# Fitting an antibody to a UPF0102 protein

The target was CO179_05015, a UPF0102 protein from Katanobacteria, or possibly one domain of it. Its modelled site combined the N-terminus and a nearby helix with a loop and strand near the C-terminus.

Target sequence: MEDRMQVGAWGEHRATTYLVENGFTILARNWRFKNRHEIDIVATKDDELVAIEVKTHAYPQETMPFEQVTKSKSRQITQALEIFAKEHNAHNMPLRIDVISIIRHPFSLEYFKSADFTL

Starting antibody Fv: VH: EVQLVESGGGLVQPGRSLRLSCAASGFTFSVSDMHWVRQVPGKGLEWVSGIDPFGSYIGYVKSVKGRFTISRDNAKNSLYLQMNSLRAEDTALYYCVKIPLGYSPLSYIGSWGQGTLVTVSS VL: DIQMTQSPSTLSASVGDRVTITCRASQSISNYLAWYQQKPGKAPKFLIYKASKLERGTPSRFSGSGDGTEFSLTISSLQPDDFATYYCLELDPLRLTFGQGTKVEIK

This is the structural model for those sequences.
């Protein structure tokens, strides 16, 4: 059972727990629009609409560019979040992208608010 | 106040079953990892089993795997341990444990119950 | 699997002494470590979480430090109530790993 655990799915459950504990309201998980736009978690806190990118690894990584979102990925997530906002009558809310980075062995979780897009 | 109250221990013969319960209060049970830990009198603690908030990710110590089943009922704020095929080596005081792992003030509070004694003897 | 190793196994001290207990993890666990206290016949009690943060109700004479693989618990001025066994614990959501313990005894 544990040997065949889907670390990515576990990581998304762990991230959901973190967000709820920190006062986020979860609006969607694994949100998809026409198979072209994907957001791991959509949530709200403090009147902001937040897309959360969840990065899960079984073991520590040697290079960490890391918990940051590339400018290309940021544009894709922003487009997806704008569509989400329109469909949910939230177009006036400020938009934000956060990253949660999780390692299973050993366990660690780090949260990155407003992920840095500079490369 | 975080409180964990175990029940269901007792004296049983080898090969029989017991079901332990833990009633939780004073914290958000539905977002907490929960564990069973046992202690042979005069000895150290041994982790027995753990369960995530969703009931989807479960672990067991090797010596109990296949015999013990952890479960939870978030609507009742309750944690359970079904212990089948009990052996003399399972004799211990069993604790319900919330570890101090979390990301808000209330979720950092760890707690141990008082324990419930399980004695497996002929 | 991670192993947690404490030292010393037993420590003799007098009231008022500064006491330091160490815990080593076989792999880095960042700061995901807790310390707890247990007295004979009593349930354990958490003192410190995330290596250095005091649990509610823990006296300020207790402090924790460390990151990675090396951790310590310090009691700045030992009180009569502090004679007990102290354990470290890796804070992992799916499996708990305990140190072997350090017994603090009256000299």
């Amino acid at each position: 059972m544990e040997d065949r655990m889907q670390v990515g799915a576990w990581g998304e459950h762990r991230a959901t727990t973190y967000l709820v504990e920190n006062g986020f309201t979860i609006l969607a998980r694994n949100w998809r629009f026409k198979n072209r736009h994907e957001i791991d978690i959509v949530a709200t806190k403090d009147d902001e609409l937040v897309a959360i990118e969840v990065k899960t690894h079984a073991y520590p990584q040697e290079t960490m560019p890391f918990e940051q979102v590339t400018k290309s990925k940021s544009r894709q997530i922003t487009q997806a979040l704008e569509i989400f906002a329109k469909e949910h009558n939230a177009h006036n809310m400020p938009l934000r992208i956060d990253v949660i980075s999780i390692i299973r062995h050993p366990f660690s979780l780090e949260y990155f608010k407003s992920a840095d897009f500079t490369l | 106040e975080v409180q964990l109250v175990e029940s269901g221990g007792g004296l049983v013969q080898p090969g029989r079953s017991l079901r332990l319960s833990c009633a939780a209060s004073g914290f958000t049970f539905s977002v907490s990892d929960m564990h069973w830990v046992r202690q042979v009198p005069g000895k150290g603690l041994e982790w027995v089993s753990g369960i995530d908030p969703f009931g989807s990710y479960i672990g067991y110590v090797k010596s109990v795997k296949g015999r013990f089943t952890i479960s939870r009922d978030n609507a009742k704020n309750s944690l359970y341990l079904q212990m089948n095929s009990l052996r003399a080596e399972d004799t211990a005081l069993y604790y319900c444990v919330k570890i101090p792992l979390g990301y808000s003030p209330l979720s950092y509070i760890g707690s141990w119950g008082q324990g419930t004694l399980v004695t497996v003897s002929s | 699997d991670i192993q947690m190793t404490q030292s010393p196994s037993t420590l003799s001290a007098s009231v008022g002494d500064r006491v330091t207990i160490t815990c080593r993890a076989s792999q880095s666990i960042s700061n995901y470590l807790a310390w707890y206290q247990q007295k004979p016949g009593k349930a354990p009690k958490f003192l410190i979480y995330k290596a250095s943060k005091l649990e509610r109700g823990t006296p300020s004479r207790f402090s924790g430090s460390g990151d990675g693989t090396e951790f310590s618990l310090t009691i700045s001025s030992l009180q009569p109530d502090d004679f007990a066994t102290y354990y470290c614990l890796e804070l992992d959501p799916l499996r708990l790993t305990f140190g072997q313990g350090t017994k603090v005894e009256i000299k």

All structures and outcomes here were computed, not measured in an assay. Antibody residues carry H: or L: for the heavy or light chain and are numbered sequentially along each, while target residues have no prefix. Each mutant was made from the best design so far, the parent, and its changes were discarded unless it replaced that parent.

## The heavy loops and neighbouring CDR-L3

The first mutant combined H:L101->M and L:P93->I. Both original residues rested against F107, and the proline also met R14. Introduced into this binder, the pair was a large setback for predicted binding. The complex could not be modelled reliably, so no contacts explained the loss, and neither change could be singled out.

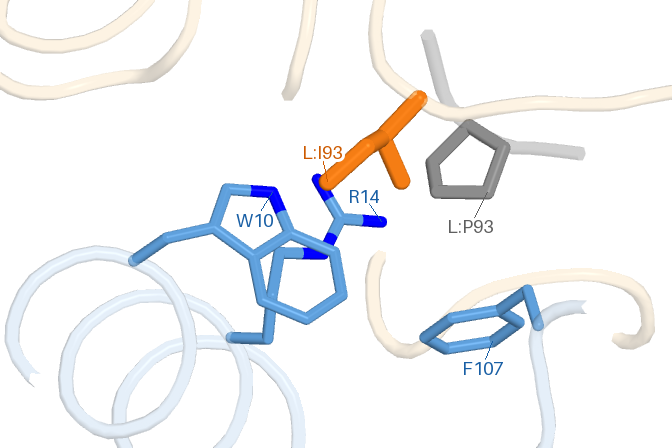
L:P93->I near W10, R14 and F107, with the old side chain gray, the new one orange and target residues blue. Each close-up shows one of several predicted models, with close polar atoms joined by dashes; the text follows the consensus of the predictions, so the two can differ.

Next came H:S56->L and H:S104->G, at serines that only grazed H13 and E21, respectively. Predicted affinity was higher than the parent's, and both changes were kept. The leucine packed against H13, while the glycine lay lightly against E21 and N22. Covering the histidine ring with a nonpolar side chain may have helped, as may a more flexible CDR-H3.

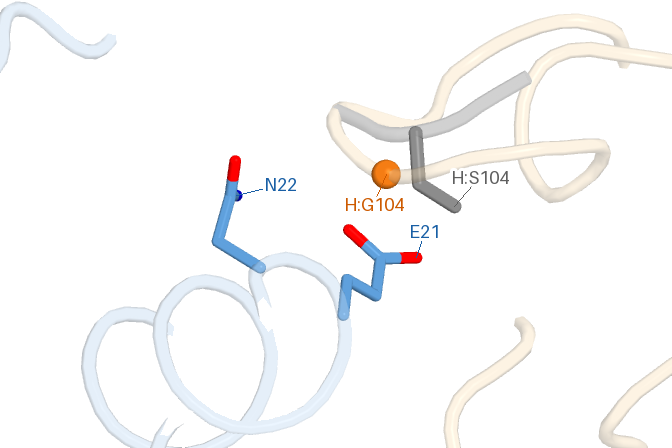
H:S104->G beside E21 and N22.

H:G59->F added a side chain where glycine had made no lasting contact with the target. The result was a predicted affinity gain, and this mutant became the parent. The ring reached M1 and E2, although H:S107 stopped packing against E21. Filling empty space beside the target's N-terminus probably outweighed that loss.

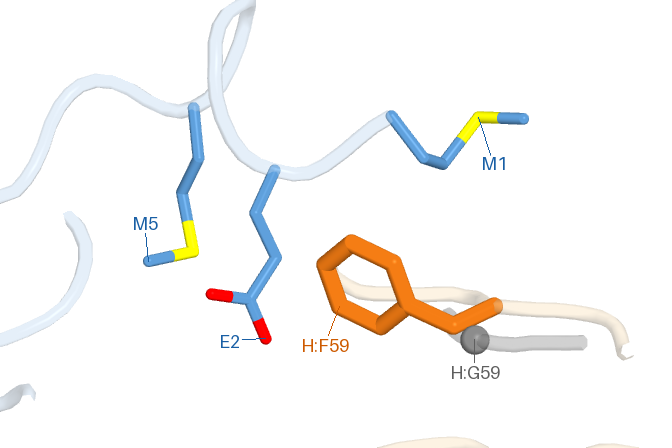
H:G59->F with M1, E2 and M5.

## The light loops and neighbouring CDR-H2

L:I29->V was paired with L:Y32->W. The isoleucine had brushed P106, while the tyrosine had lain against F107 and S108 and hydrogen-bonded to the L109 backbone. The computed verdict on binding was a large loss. Valine still brushed P106, but tryptophan engaged only F107, through packing and a backbone hydrogen bond, and H:F59 lost E2. The larger ring may have fitted poorly beside the strand, though its effect was not isolated.

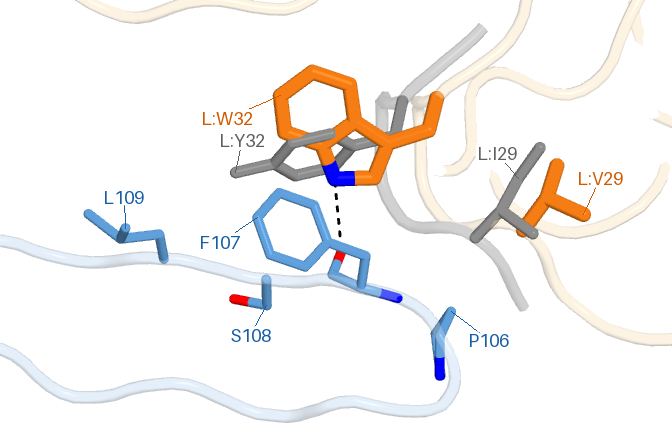
L:Y32->W and L:I29->V along P106, F107, S108 and L109.

H:F54->L and L:L94->T altered a ring that covered H13 and T16 and a leucine nestled among M5, W10 and R104. Together they were a major setback for modelled binding. The new leucine kept only H13, and the threonine only W10. H:S107 gained a hydrogen bond to E21, but H:Y57 lost its bond to H13, H:V31 lost V20, and H:F59 lost E2. The smaller side chains probably loosened packing across the site.

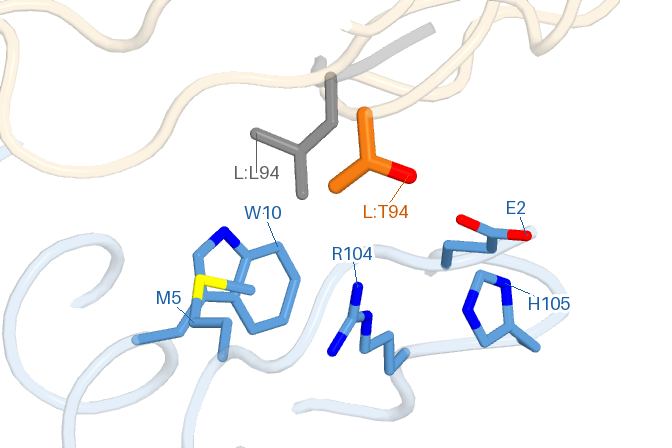
L:L94->T among M5, W10 and R104.

L:I29->L and L:Y32->A returned to the isoleucine near P106 and the tyrosine spanning F107 to L109. Expected affinity was higher than the parent's, and the pair was carried forward. Leucine only skimmed P106 and alanine F107, while H:Y103 lost its backbone hydrogen bond to E21, so the contacts did not explain the gain. Less bulk at L:32 might have let the rest of the antibody settle, which would fit the tryptophan result, but L:29 changed both times.

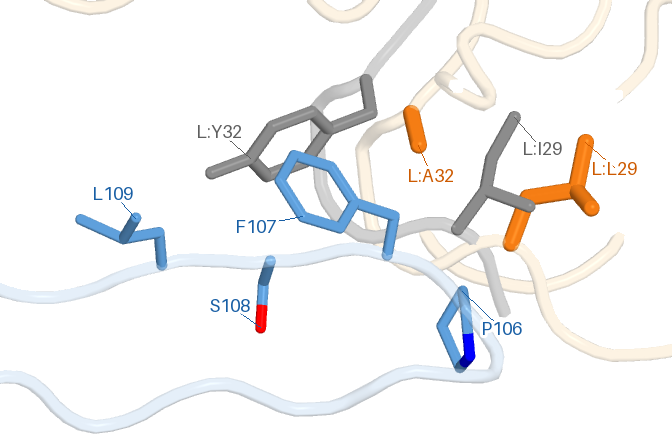
L:Y32->A and L:I29->L along P106, F107, S108 and L109.

L:L94->Y replaced the leucine among M5, W10 and R104. It brought a large loss of predicted affinity. Tyrosine kept M5 and W10 and added a hydrogen bond to W10, and H:Y103 regained its bond to E21. However, the packing with R104 disappeared, and L:R95 lost M1. The spot seemed to suit leucine's shape better than a long, polar-tipped ring, despite the extra hydrogen bonds.

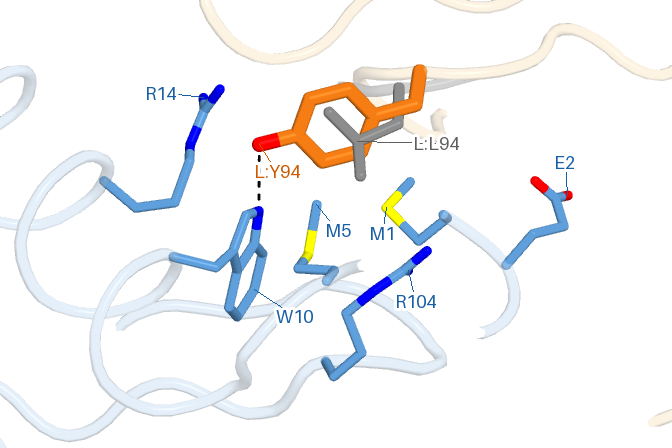
L:L94->Y with M1, M5, W10 and R104.

L:P93->I was then tried alone, at a proline that leaned on F107. The binding prediction was a large loss, with no dependable model of the complex. This change was therefore damaging by itself, leaving the effect of H:L101->M unknown. Proline restricts the backbone and may have held CDR-L3 in a shape that presented its neighbours to the target.

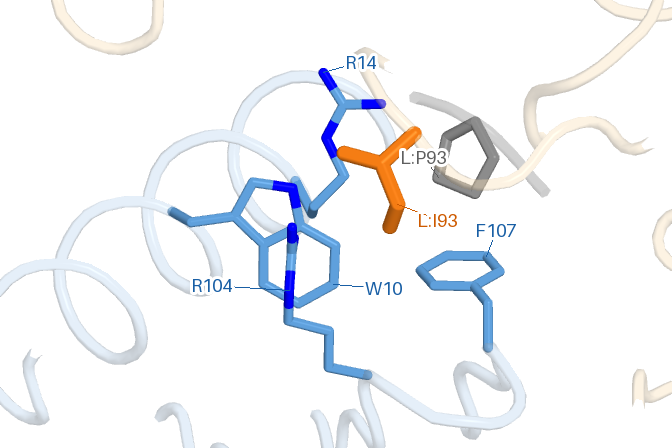
L:P93->I near W10, R14, R104 and F107.

## The end of the target helix

H:V31->G removed a side chain that sat against V20 and E21. In this binder, it was a setback for predicted binding. Glycine made only glancing contact with T17 and E21, suggesting that valine's compact hydrophobic branch had provided useful packing against the helix.

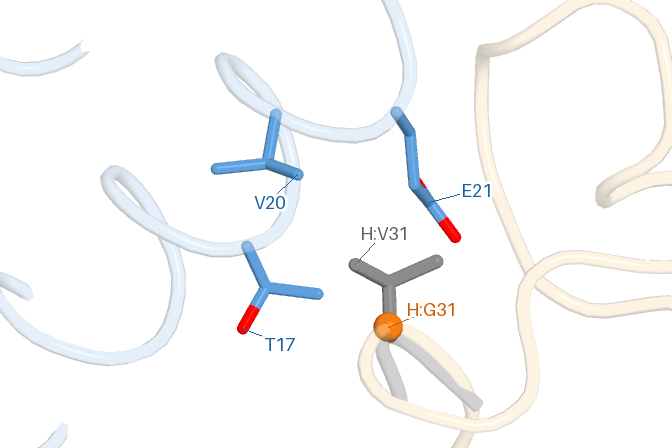
H:V31->G beside T17, V20 and E21.

H:S107->G trimmed a serine that scarcely reached E21. Computed affinity was lower than the parent's. Glycine kept that faint contact, H:Y103 regained its backbone bond to E21, and L:P93 picked up W10. These contacts did not account for the decline.

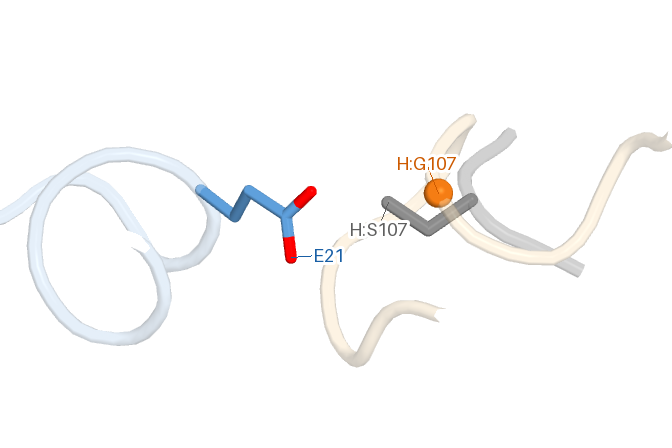
H:S107->G next to E21.

H:Y103->F took the hydroxyl from a residue that packed against Y18, F107 and L109 and made a backbone hydrogen bond to N22. Predicted affinity was about level, and the parent stayed. Phenylalanine preserved those contacts and added a backbone bond to E21, so the hydroxyl appeared dispensable on this largely hydrophobic patch.

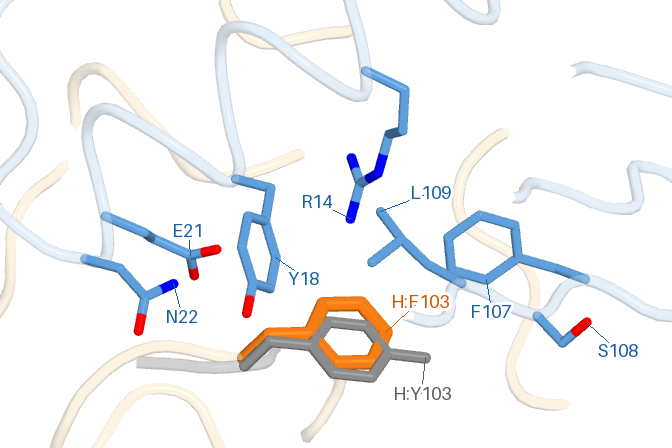
H:Y103->F with Y18, E21, N22, F107 and L109.

## Across the helix face and the R104 loop

H:F54->W and L:D92->S changed the ring over H13 and T16 and the aspartate that formed a salt bridge with R104. The computed call on binding was a large loss. Tryptophan kept the same partners, but serine had no stable target contact. H:W47 and H:F59 also lost M1, and H:Y57 lost M5. The missing charge pair was a plausible cause, although the bigger ring could also have shifted the fit.

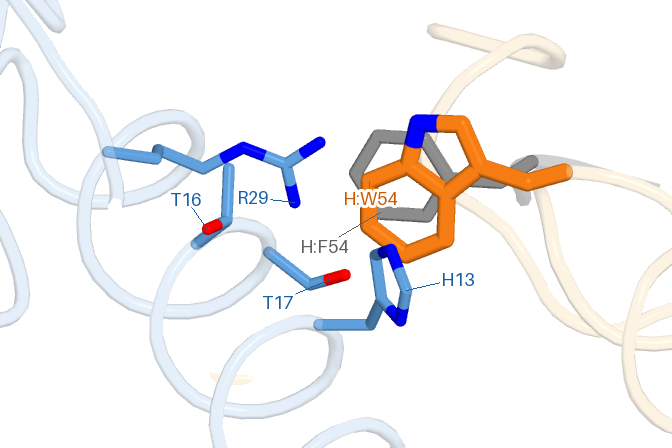
H:F54->W near H13, T16, T17 and R29.

H:Y57->L came with L:S30->P. The tyrosine had packed against M5, W10 and H13, with hydrogen bonds to H13 and the W10 backbone, while the serine had grazed P106. The pair was a severe setback for expected binding, and the antibody's placement became uncertain. Leucine's side chain cannot form those hydrogen bonds, and proline could have distorted CDR-L1, so either might have been responsible.

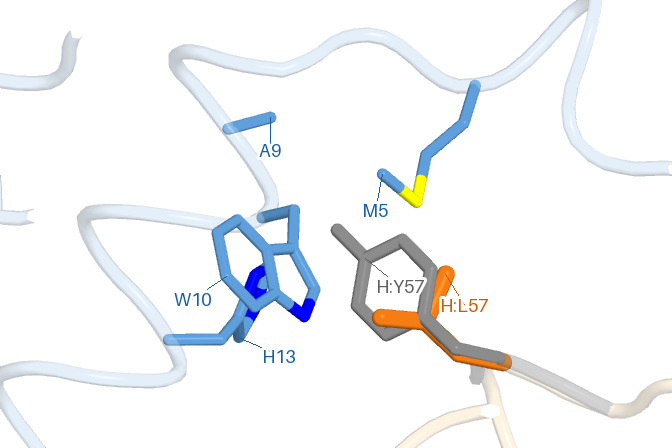
H:Y57->L, laid onto the parent's pose, with M5, A9, W10 and H13.

H:F59->L and L:P93->L replaced the ring against M1 and E2 and the proline against F107. Predicted affinity was far lower than the parent's, and no trustworthy bound arrangement emerged. This echoed the earlier proline replacements, although the smaller side chain at H:59 may have contributed.

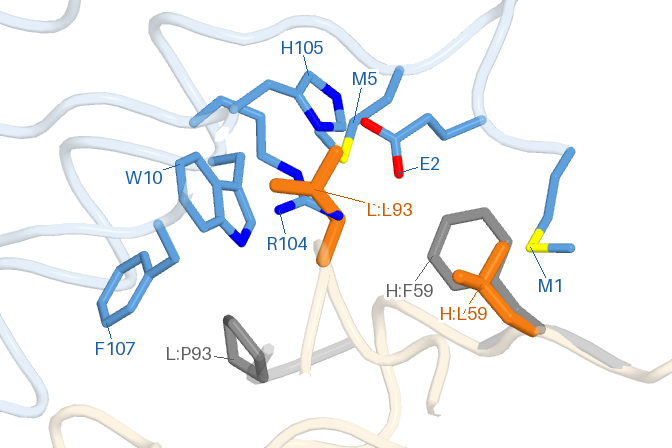
L:P93->L and H:F59->L, laid onto the parent's pose, near M1, E2, W10 and F107.

H:G102->R and L:L94->F altered a glycine without a regular target partner and the leucine among M5, W10 and R104. They gave a large predicted affinity loss, with a model too uncertain to assign contacts. A ring at L:94 may have fitted badly, as suspected for tyrosine, or the long, charged arginine may have disrupted CDR-H3.

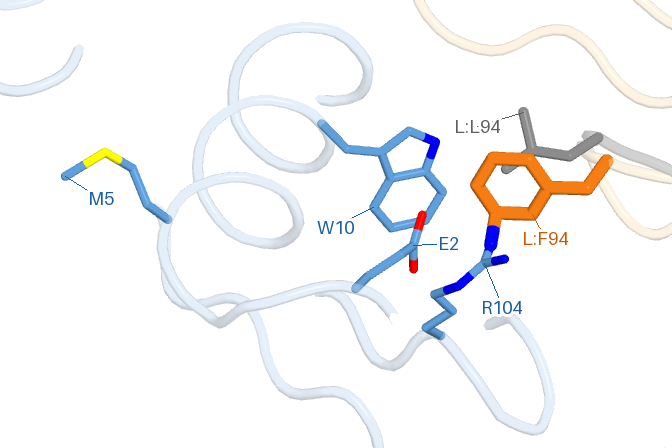
L:L94->F with E2, M5, W10 and R104.

L:S30->L and L:D92->Q changed the serine bordering P106 and the aspartate paired with R104. The binding prediction was a large loss, and the complex could not be placed with confidence. Neutral glutamine cannot form a salt bridge, which again suggested a role for the charge, though L:D92 was never changed alone.

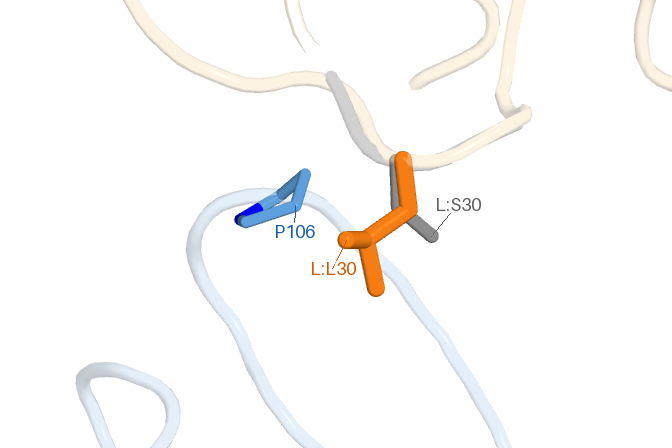
L:S30->L, laid onto the parent's pose, beside P106.

## The whole interface

The best design carried H:S56->L, H:G59->F, H:S104->G, L:I29->L and L:Y32->A. Its predicted binding was far better than the starting antibody's, and its interface was modelled with confidence.

Final sequence: VH: EVQLVESGGGLVQPGRSLRLSCAASGFTFSVSDMHWVRQVPGKGLEWVSGIDPFGLYIFYVKSVKGRFTISRDNAKNSLYLQMNSLRAEDTALYYCVKIPLGYGPLSYIGSWGQGTLVTVSS VL: DIQMTQSPSTLSASVGDRVTITCRASQSLSNALAWYQQKPGKAPKFLIYKASKLERGTPSRFSGSGDGTEFSLTISSLQPDDFATYYCLELDPLRLTFGQGTKVEIK

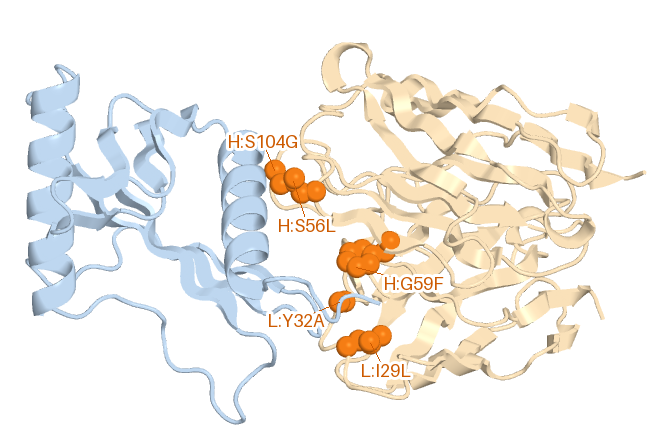
The final complex, with the target pale blue, the binder pale orange and side chains that differ from the start as orange spheres.

Along the target helix, the predictions favored nonpolar and aromatic cover: H:V31 against V20 and E21, H:F54 and H:L56 around H13, and H:Y57 both packing and hydrogen-bonding at W10 and H13. A phenylalanine at H:59 extended that cover to the N-terminus, and either tyrosine or phenylalanine at H:103 served for Y18, F107 and L109. H:D33 paired with R14, although it was never varied.

In the light chain, they favored proline at L:93, leucine at L:94 and, on evidence from paired changes only, an acid at L:92 facing R104 and a small residue at L:32. They argued against replacing that proline, putting a ring or probably threonine at L:94, and reducing H:V31 or H:S107 to glycine. Overall, the predictions appeared to favor side chains of matching size and shape over additional hydrogen bonds.